Recognizing a strand edge on the IS66 accessory protein TnpB

An exposed beta strand poses a double problem for a binder. Its backbone offers hydrogen bonds that demand precise alignment, while the surrounding side chains form an uneven, largely nonpolar surface that must be fitted at the same time. Here the strand belongs to the IS66 family insertion sequence element accessory protein TnpB from Lactobacillales, and its partner is an 86-residue minibinder. All structures and binding effects described are model predictions, not experimental findings.

Target sequence: MINLAELGRVFIVCGKTDMRRGIDSLAYIVKKSFHLDPFSGCVFLFCGSRKDRFKALYWDGQGFWLLYKRFENGKLAWPNNEDEVRELSDEQVMRLMQGFTIDPKIHIARARELY

Starting binder: DPYNEFWEFFFRDRQGKEAALEIRSRGRDRIEVPMRIGIRDRRERIAMGRLALRYLVRLIRRSGSNVRIAANLDGDATRWVLEILQ

The binder's first strand pairs with the target, with E8, F10 and R12 making backbone hydrogen bonds to target Y68, L66 and F64. From the binder's helix, Y55 and L59 lie against target W65, and S63 meets the target's amino terminus. Each candidate is made from the best design so far, the incumbent, and compared with it.

Were the binder to take on P2D, W7F and R12D, the predicted result would be a large loss of binding. No reliable pose emerges. The swaps shrink the ring lying against target L67 and M97 and put an acid where R12 formed a salt bridge with target D24, and either change could contribute.

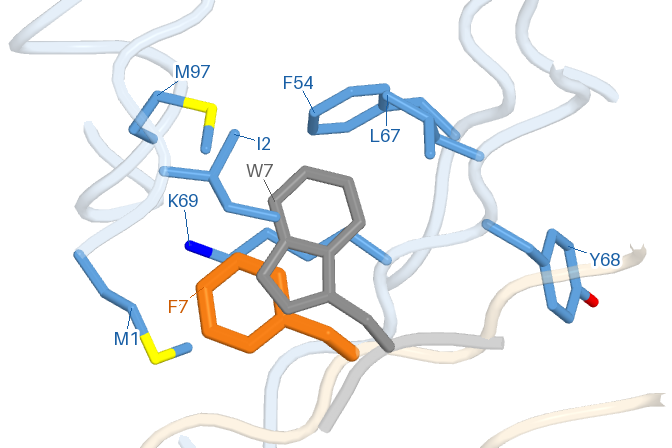
W7F beside target L67, Y68, K69 and M97, with the old side chain gray, the new one orange and target residues blue. In every panel, a dashed line is a polar contact in that particular model; only those that persist from model to model count as bonds in the text.

Note that E5Y, W7M and F10W are expected to weaken the complex greatly. Y5 gains packing on target K69 and W10 on target L66 and Y68, but M7 misses target Y68 and M97. The added aromatic contacts apparently do not make up for what is disturbed.

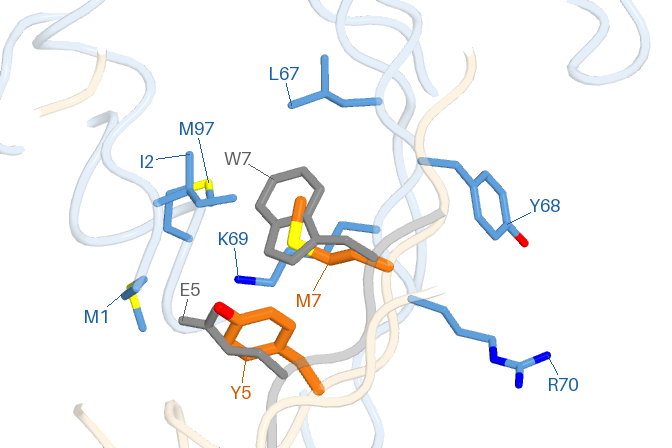
W7M and E5Y near target L67, Y68, K69 and M97.

Predicted binding by the E8D, L59Y and R62D candidate trails that of the incumbent. D8 gains a salt bridge to target R70, but Y59 gives up target Y58 and W65 while reaching I2. D62 loses a hydrogen bond to target D60 and approaches target E6, which probably repels it.

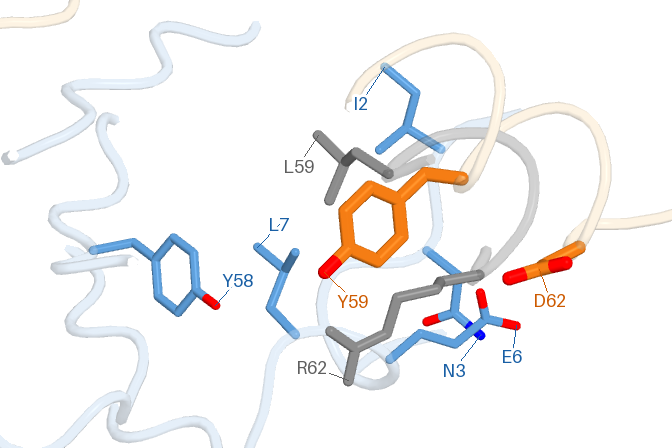
L59Y and R62D near target I2, E6, L7 and Y58, with the old binder laid onto the new pose.

The model's read on F11I, L59A and S63T is a probable large loss of affinity. The pose is too uncertain to interpret, though F11 and L59 both covered target W65, and smaller side chains may leave that ring poorly enclosed.

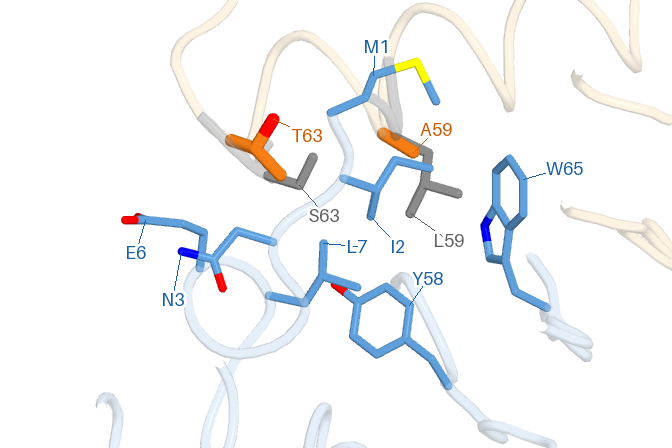
S63T and L59A near target I2, N3, L7, Y58 and W65.

Were the binder to adopt F11L, R14T and L59K, predicted binding would fall sharply. Again the binder cannot be placed with confidence. Lysine brings a charge to the nonpolar patch of target L7, Y58 and W65, a plausible cost that cannot be separated from the other swaps.

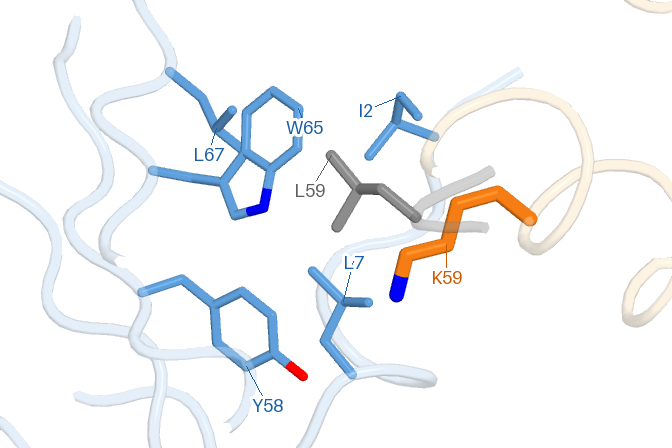
L59K near target L7, Y58 and W65, with the variant laid onto the earlier design's pose.

The swaps E8H, R12E and R14V are expected to weaken the complex. H8 preserves the contacts with target Y68. E12, however, leaves target I23 and confronts D24 with a like charge, while V14 loses the hydrogen bonds to target G61 and Q62.

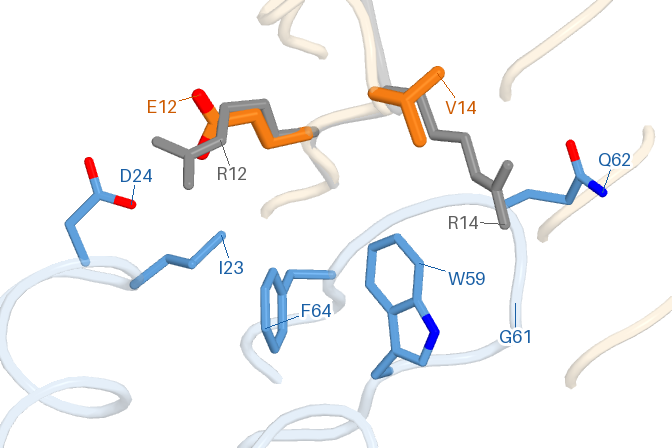
R12E and R14V near target I23, D24, W59 and Q62.

Computed binding by the P2M, E8L and R12W candidate falls short of the incumbent's. L8 trades pairing with target Y68 for packing on W65 and L67, and neither M2 nor W12 holds a steady contact. Backbone bonds vanish at both ends of the strand, suggesting that it has slipped.

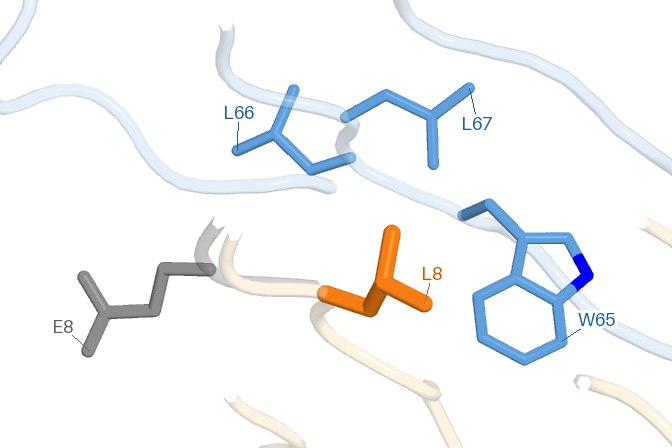
E8L near target W65, L66 and L67, with the old binder laid onto the new pose.

For W7L, F10M and R58Y, the prediction reads as a probable loss of affinity. M10 keeps its backbone bond, and position 58 had little contact to lose. The clearest change is at binder position 7, where leucine merely grazes target Y68 in place of tryptophan's broad packing.

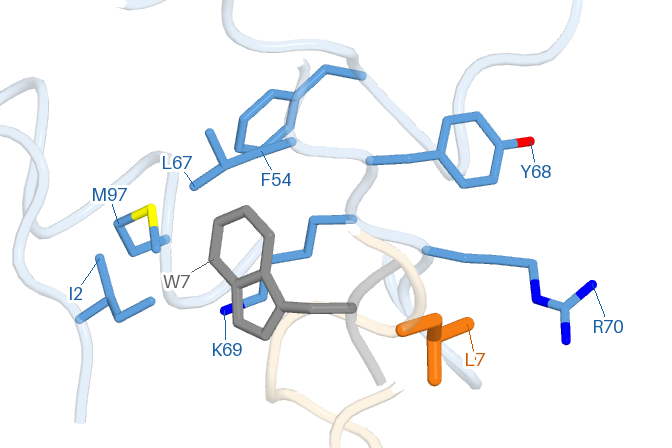
W7L near target L67, Y68, K69 and M97.

Were the binder to take on F10I alone, the result would be a large predicted improvement. The backbone bond to target L66 persists, while binder F6 gains a hydrogen bond to target K69 and binder L56 meets target W65. Isoleucine favors strand geometry and may seat this segment better than phenylalanine does. This candidate becomes the incumbent.

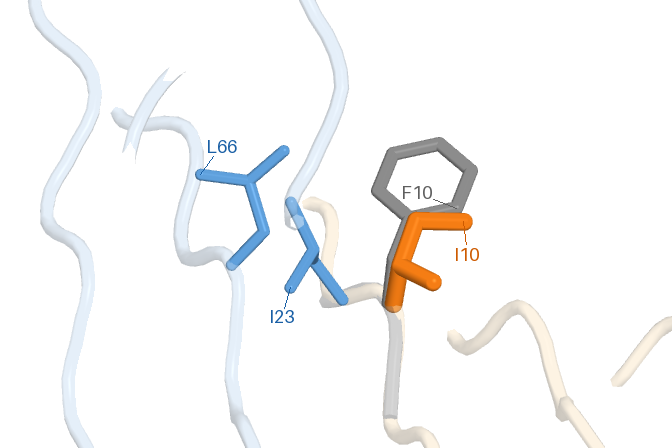
F10I beside target I23 and L66.

Note that I10V, F11Y and R14Q are expected to weaken the complex severely. V10 and Y11 retain their predecessors' contacts, but Q14 loses the hydrogen bond to target G61. Bonds from binder F6 to target K69 and from binder S63 to target M1 also disappear, so the damage appears distributed.

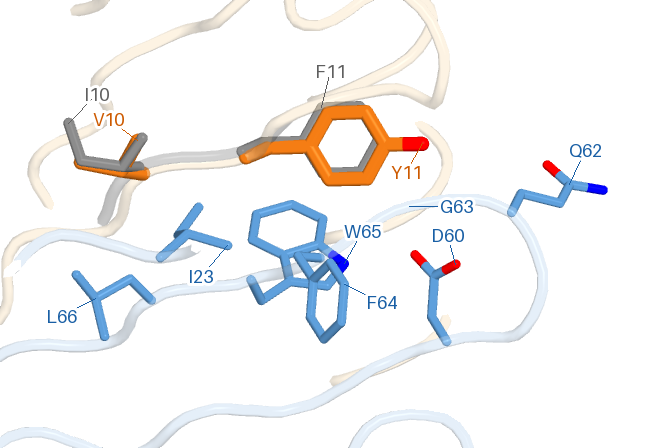
F11Y and I10V near target I23, G63, W65 and L66.

Predicted binding by the F9A, I10V and Y55S candidate far surpasses that of the incumbent. A9 releases target I2 and L67 but still touches W65, S55 moves from target Q62 to W65, and V10 stays paired. Binder W7 now reaches target L4 and F54, and binder L21 meets target W65. Removing bulk may let the surfaces settle together, although no single swap can be credited. All three are carried forward.

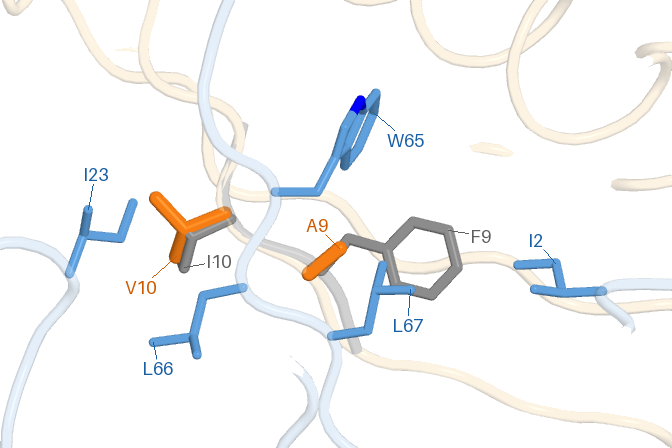
F9A and I10V near target I2, W65, L66 and L67.

The model's read on R12Q, I84R and Q86R is a probable drop in affinity. Q12 keeps its packing and backbone bond, but the salt bridge to target D24 becomes a neutral hydrogen bond. Neither new arginine makes steady contact, so any effect from them is presumably indirect.

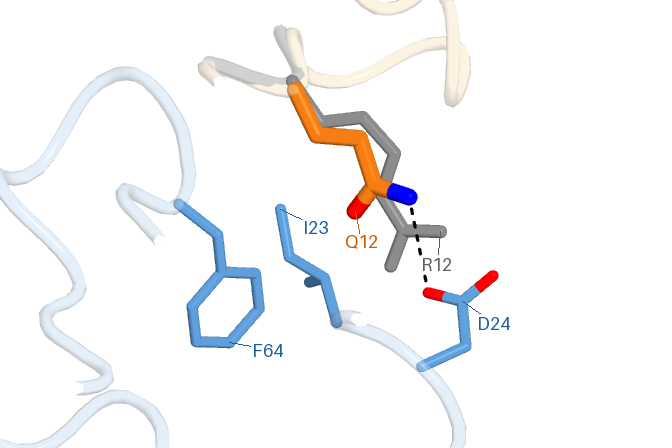
R12Q beside target I23, D24 and F64.

Were the binder to adopt E8R, I60L and S65M, predicted binding would hardly change. R8 stays paired with target Y68 but forfeits the salt bridge that the incumbent's E8 makes to target R70. Packing by L60 on target I2 and M65 on target M1 may compensate. The incumbent stands.

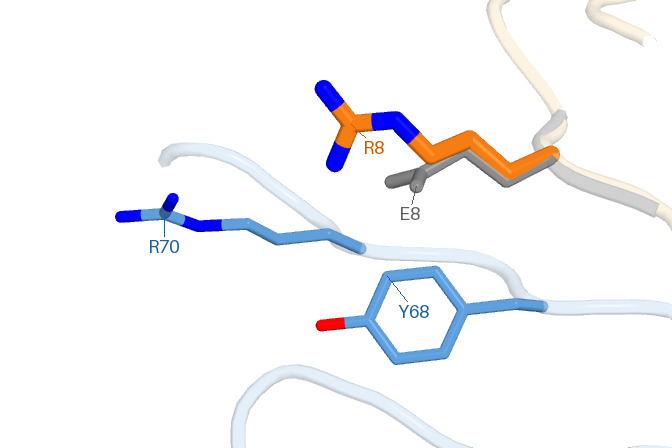
E8R beside target Y68 and R70.

The swaps V10I, R12Q and I60L are expected to leave the complex about as stable as before. Q12 again gives up the salt bridge, while I10 adds packing on target I23 and L60 on target M1 and I2. Glutamine at position 12 thus seems tolerable in some company, but nothing is carried forward.

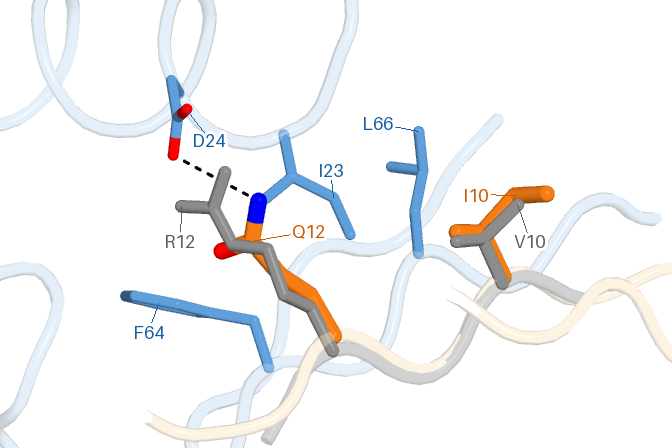
R12Q and V10I near target I23, D24, F64 and L66.

Modelled binding by the F11W candidate resembles that of the incumbent. The indole keeps target G63 and W65, reaches Q62 and forms a hydrogen bond to D60. These extra contacts bring no evident advantage, and F11 stays.

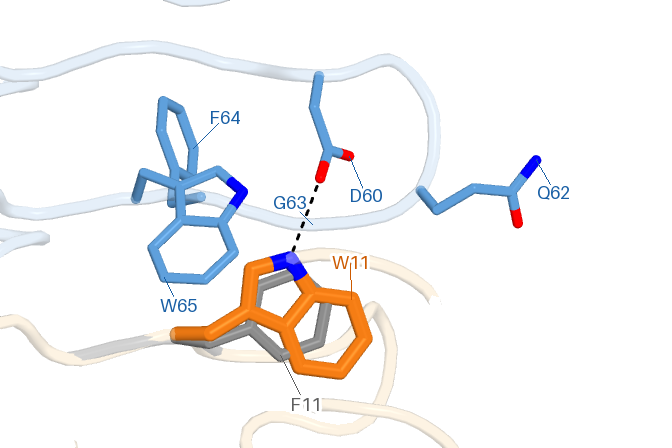
F11W near target D60, Q62, G63 and W65.

For V10K, E18D and A52E, the prediction reads as a probable large loss of affinity. K10 remains paired with target L66, but positions 18 and 52 lose their faint contacts with target I23 and W65. Binder W7 also withdraws from target L4 and F54, suggesting a shift whose source cannot be isolated.

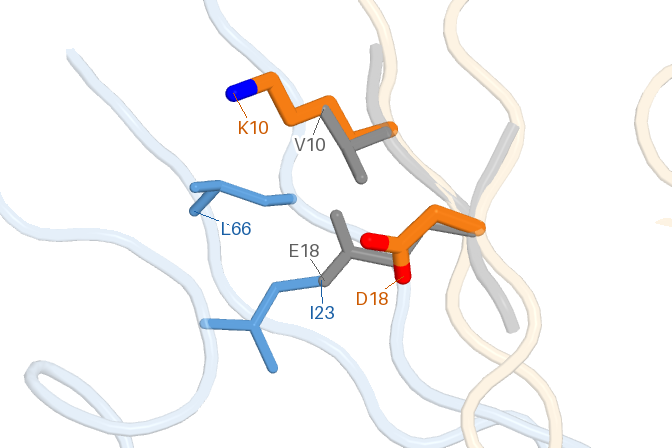
V10K and E18D near target I23 and L66.

Were the binder to take on E5M, no real change in binding would be expected. Methionine rests on target M1 as glutamate did but drops the hydrogen bond to its backbone, which apparently contributes little. E5 is retained.

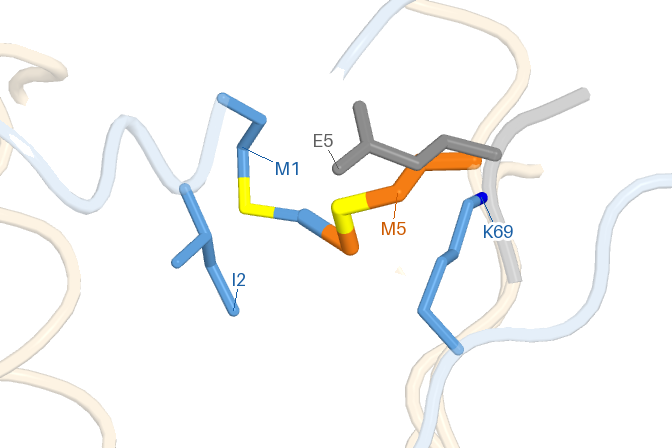
E5M near target M1, I2 and K69.

Note that W7K, R12A and L59M are expected to leave the strength of the complex essentially unchanged. K7 loses nearly all of tryptophan's packing and A12 keeps only its backbone bond, while M59 still covers target L7, Y58 and W65. Binder F6 moves onto target I2, L4 and F54, perhaps standing in for W7, though the contacts do not fully explain such tolerance. The incumbent stays.

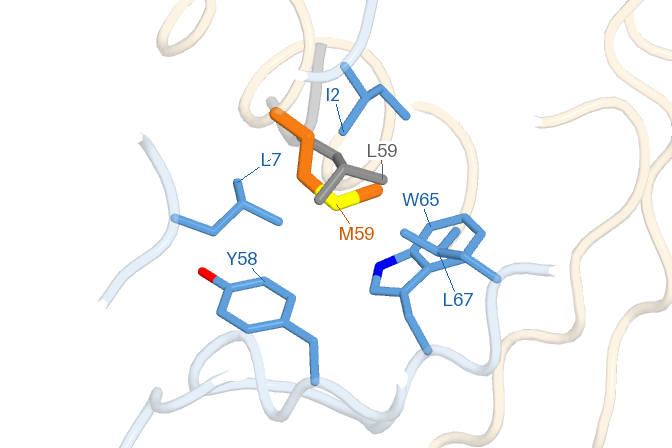
L59M near target I2, L7, Y58 and W65.

Predicted binding by the V10R candidate is close to that of the incumbent, which is kept. The backbone bond to target L66 survives, and binder R58 gains a salt bridge to target D60. Position 10 therefore seems able to accept a long, positively charged side chain.

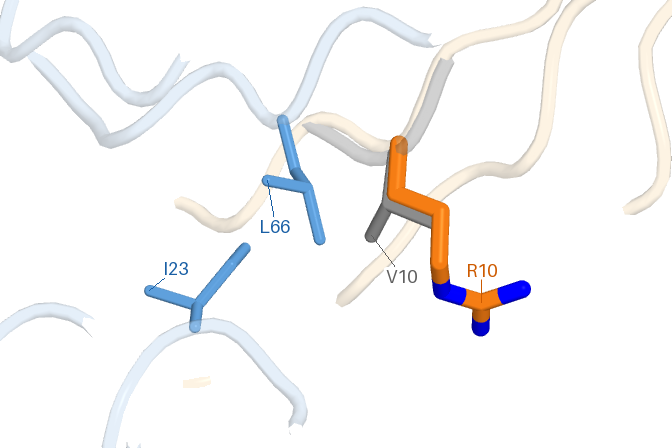
V10R beside target I23 and L66.

The best design overall carries F9A, F10V and Y55S relative to the start. It is predicted to bind far better, with a confidently modelled interface.

Final binder: DPYNEFWEAVFRDRQGKEAALEIRSRGRDRIEVPMRIGIRDRRERIAMGRLALRSLVRLIRRSGSNVRIAANLDGDATRWVLEILQ

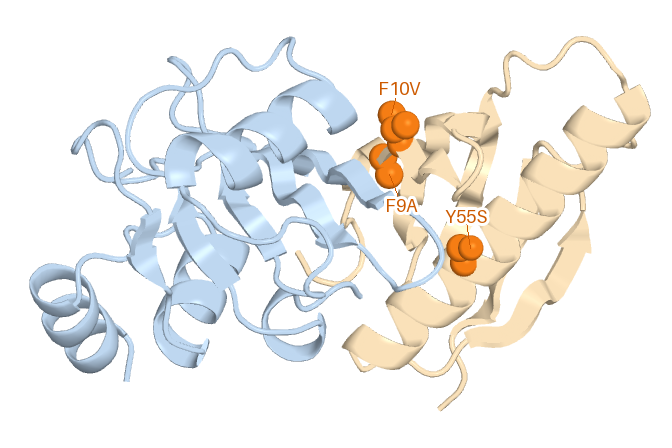
The final complex, with the target pale blue, the binder pale orange and side chains that differ from the start as orange spheres.

The predictions favor a binder whose positions 8, 10 and 12 stay paired with the backbone of target Y68, L66 and F64. At position 10, isoleucine is preferred to phenylalanine, and valine or arginine also serves. Small side chains at 9 and 55 are favored in combination with V10. Target W65 is best surrounded by phenylalanine or tryptophan at binder position 11 and leucine or methionine at 59. The patch around target L4 and F54 suits an aromatic ring, usually binder W7. Binder R12 complements target D24, though it is replaceable in some combinations, and binder R14 holds the target loop at G61 and Q62.

The features to avoid are less certain, since each appears alongside other swaps. The predictions disfavor acids at binder positions 12 and 62, which face target D24 and E6, as well as alanine, lysine or tyrosine at binder position 59. They also disfavor shrinking W7 with no ring to take its place, and any change that pulls the paired strands out of alignment.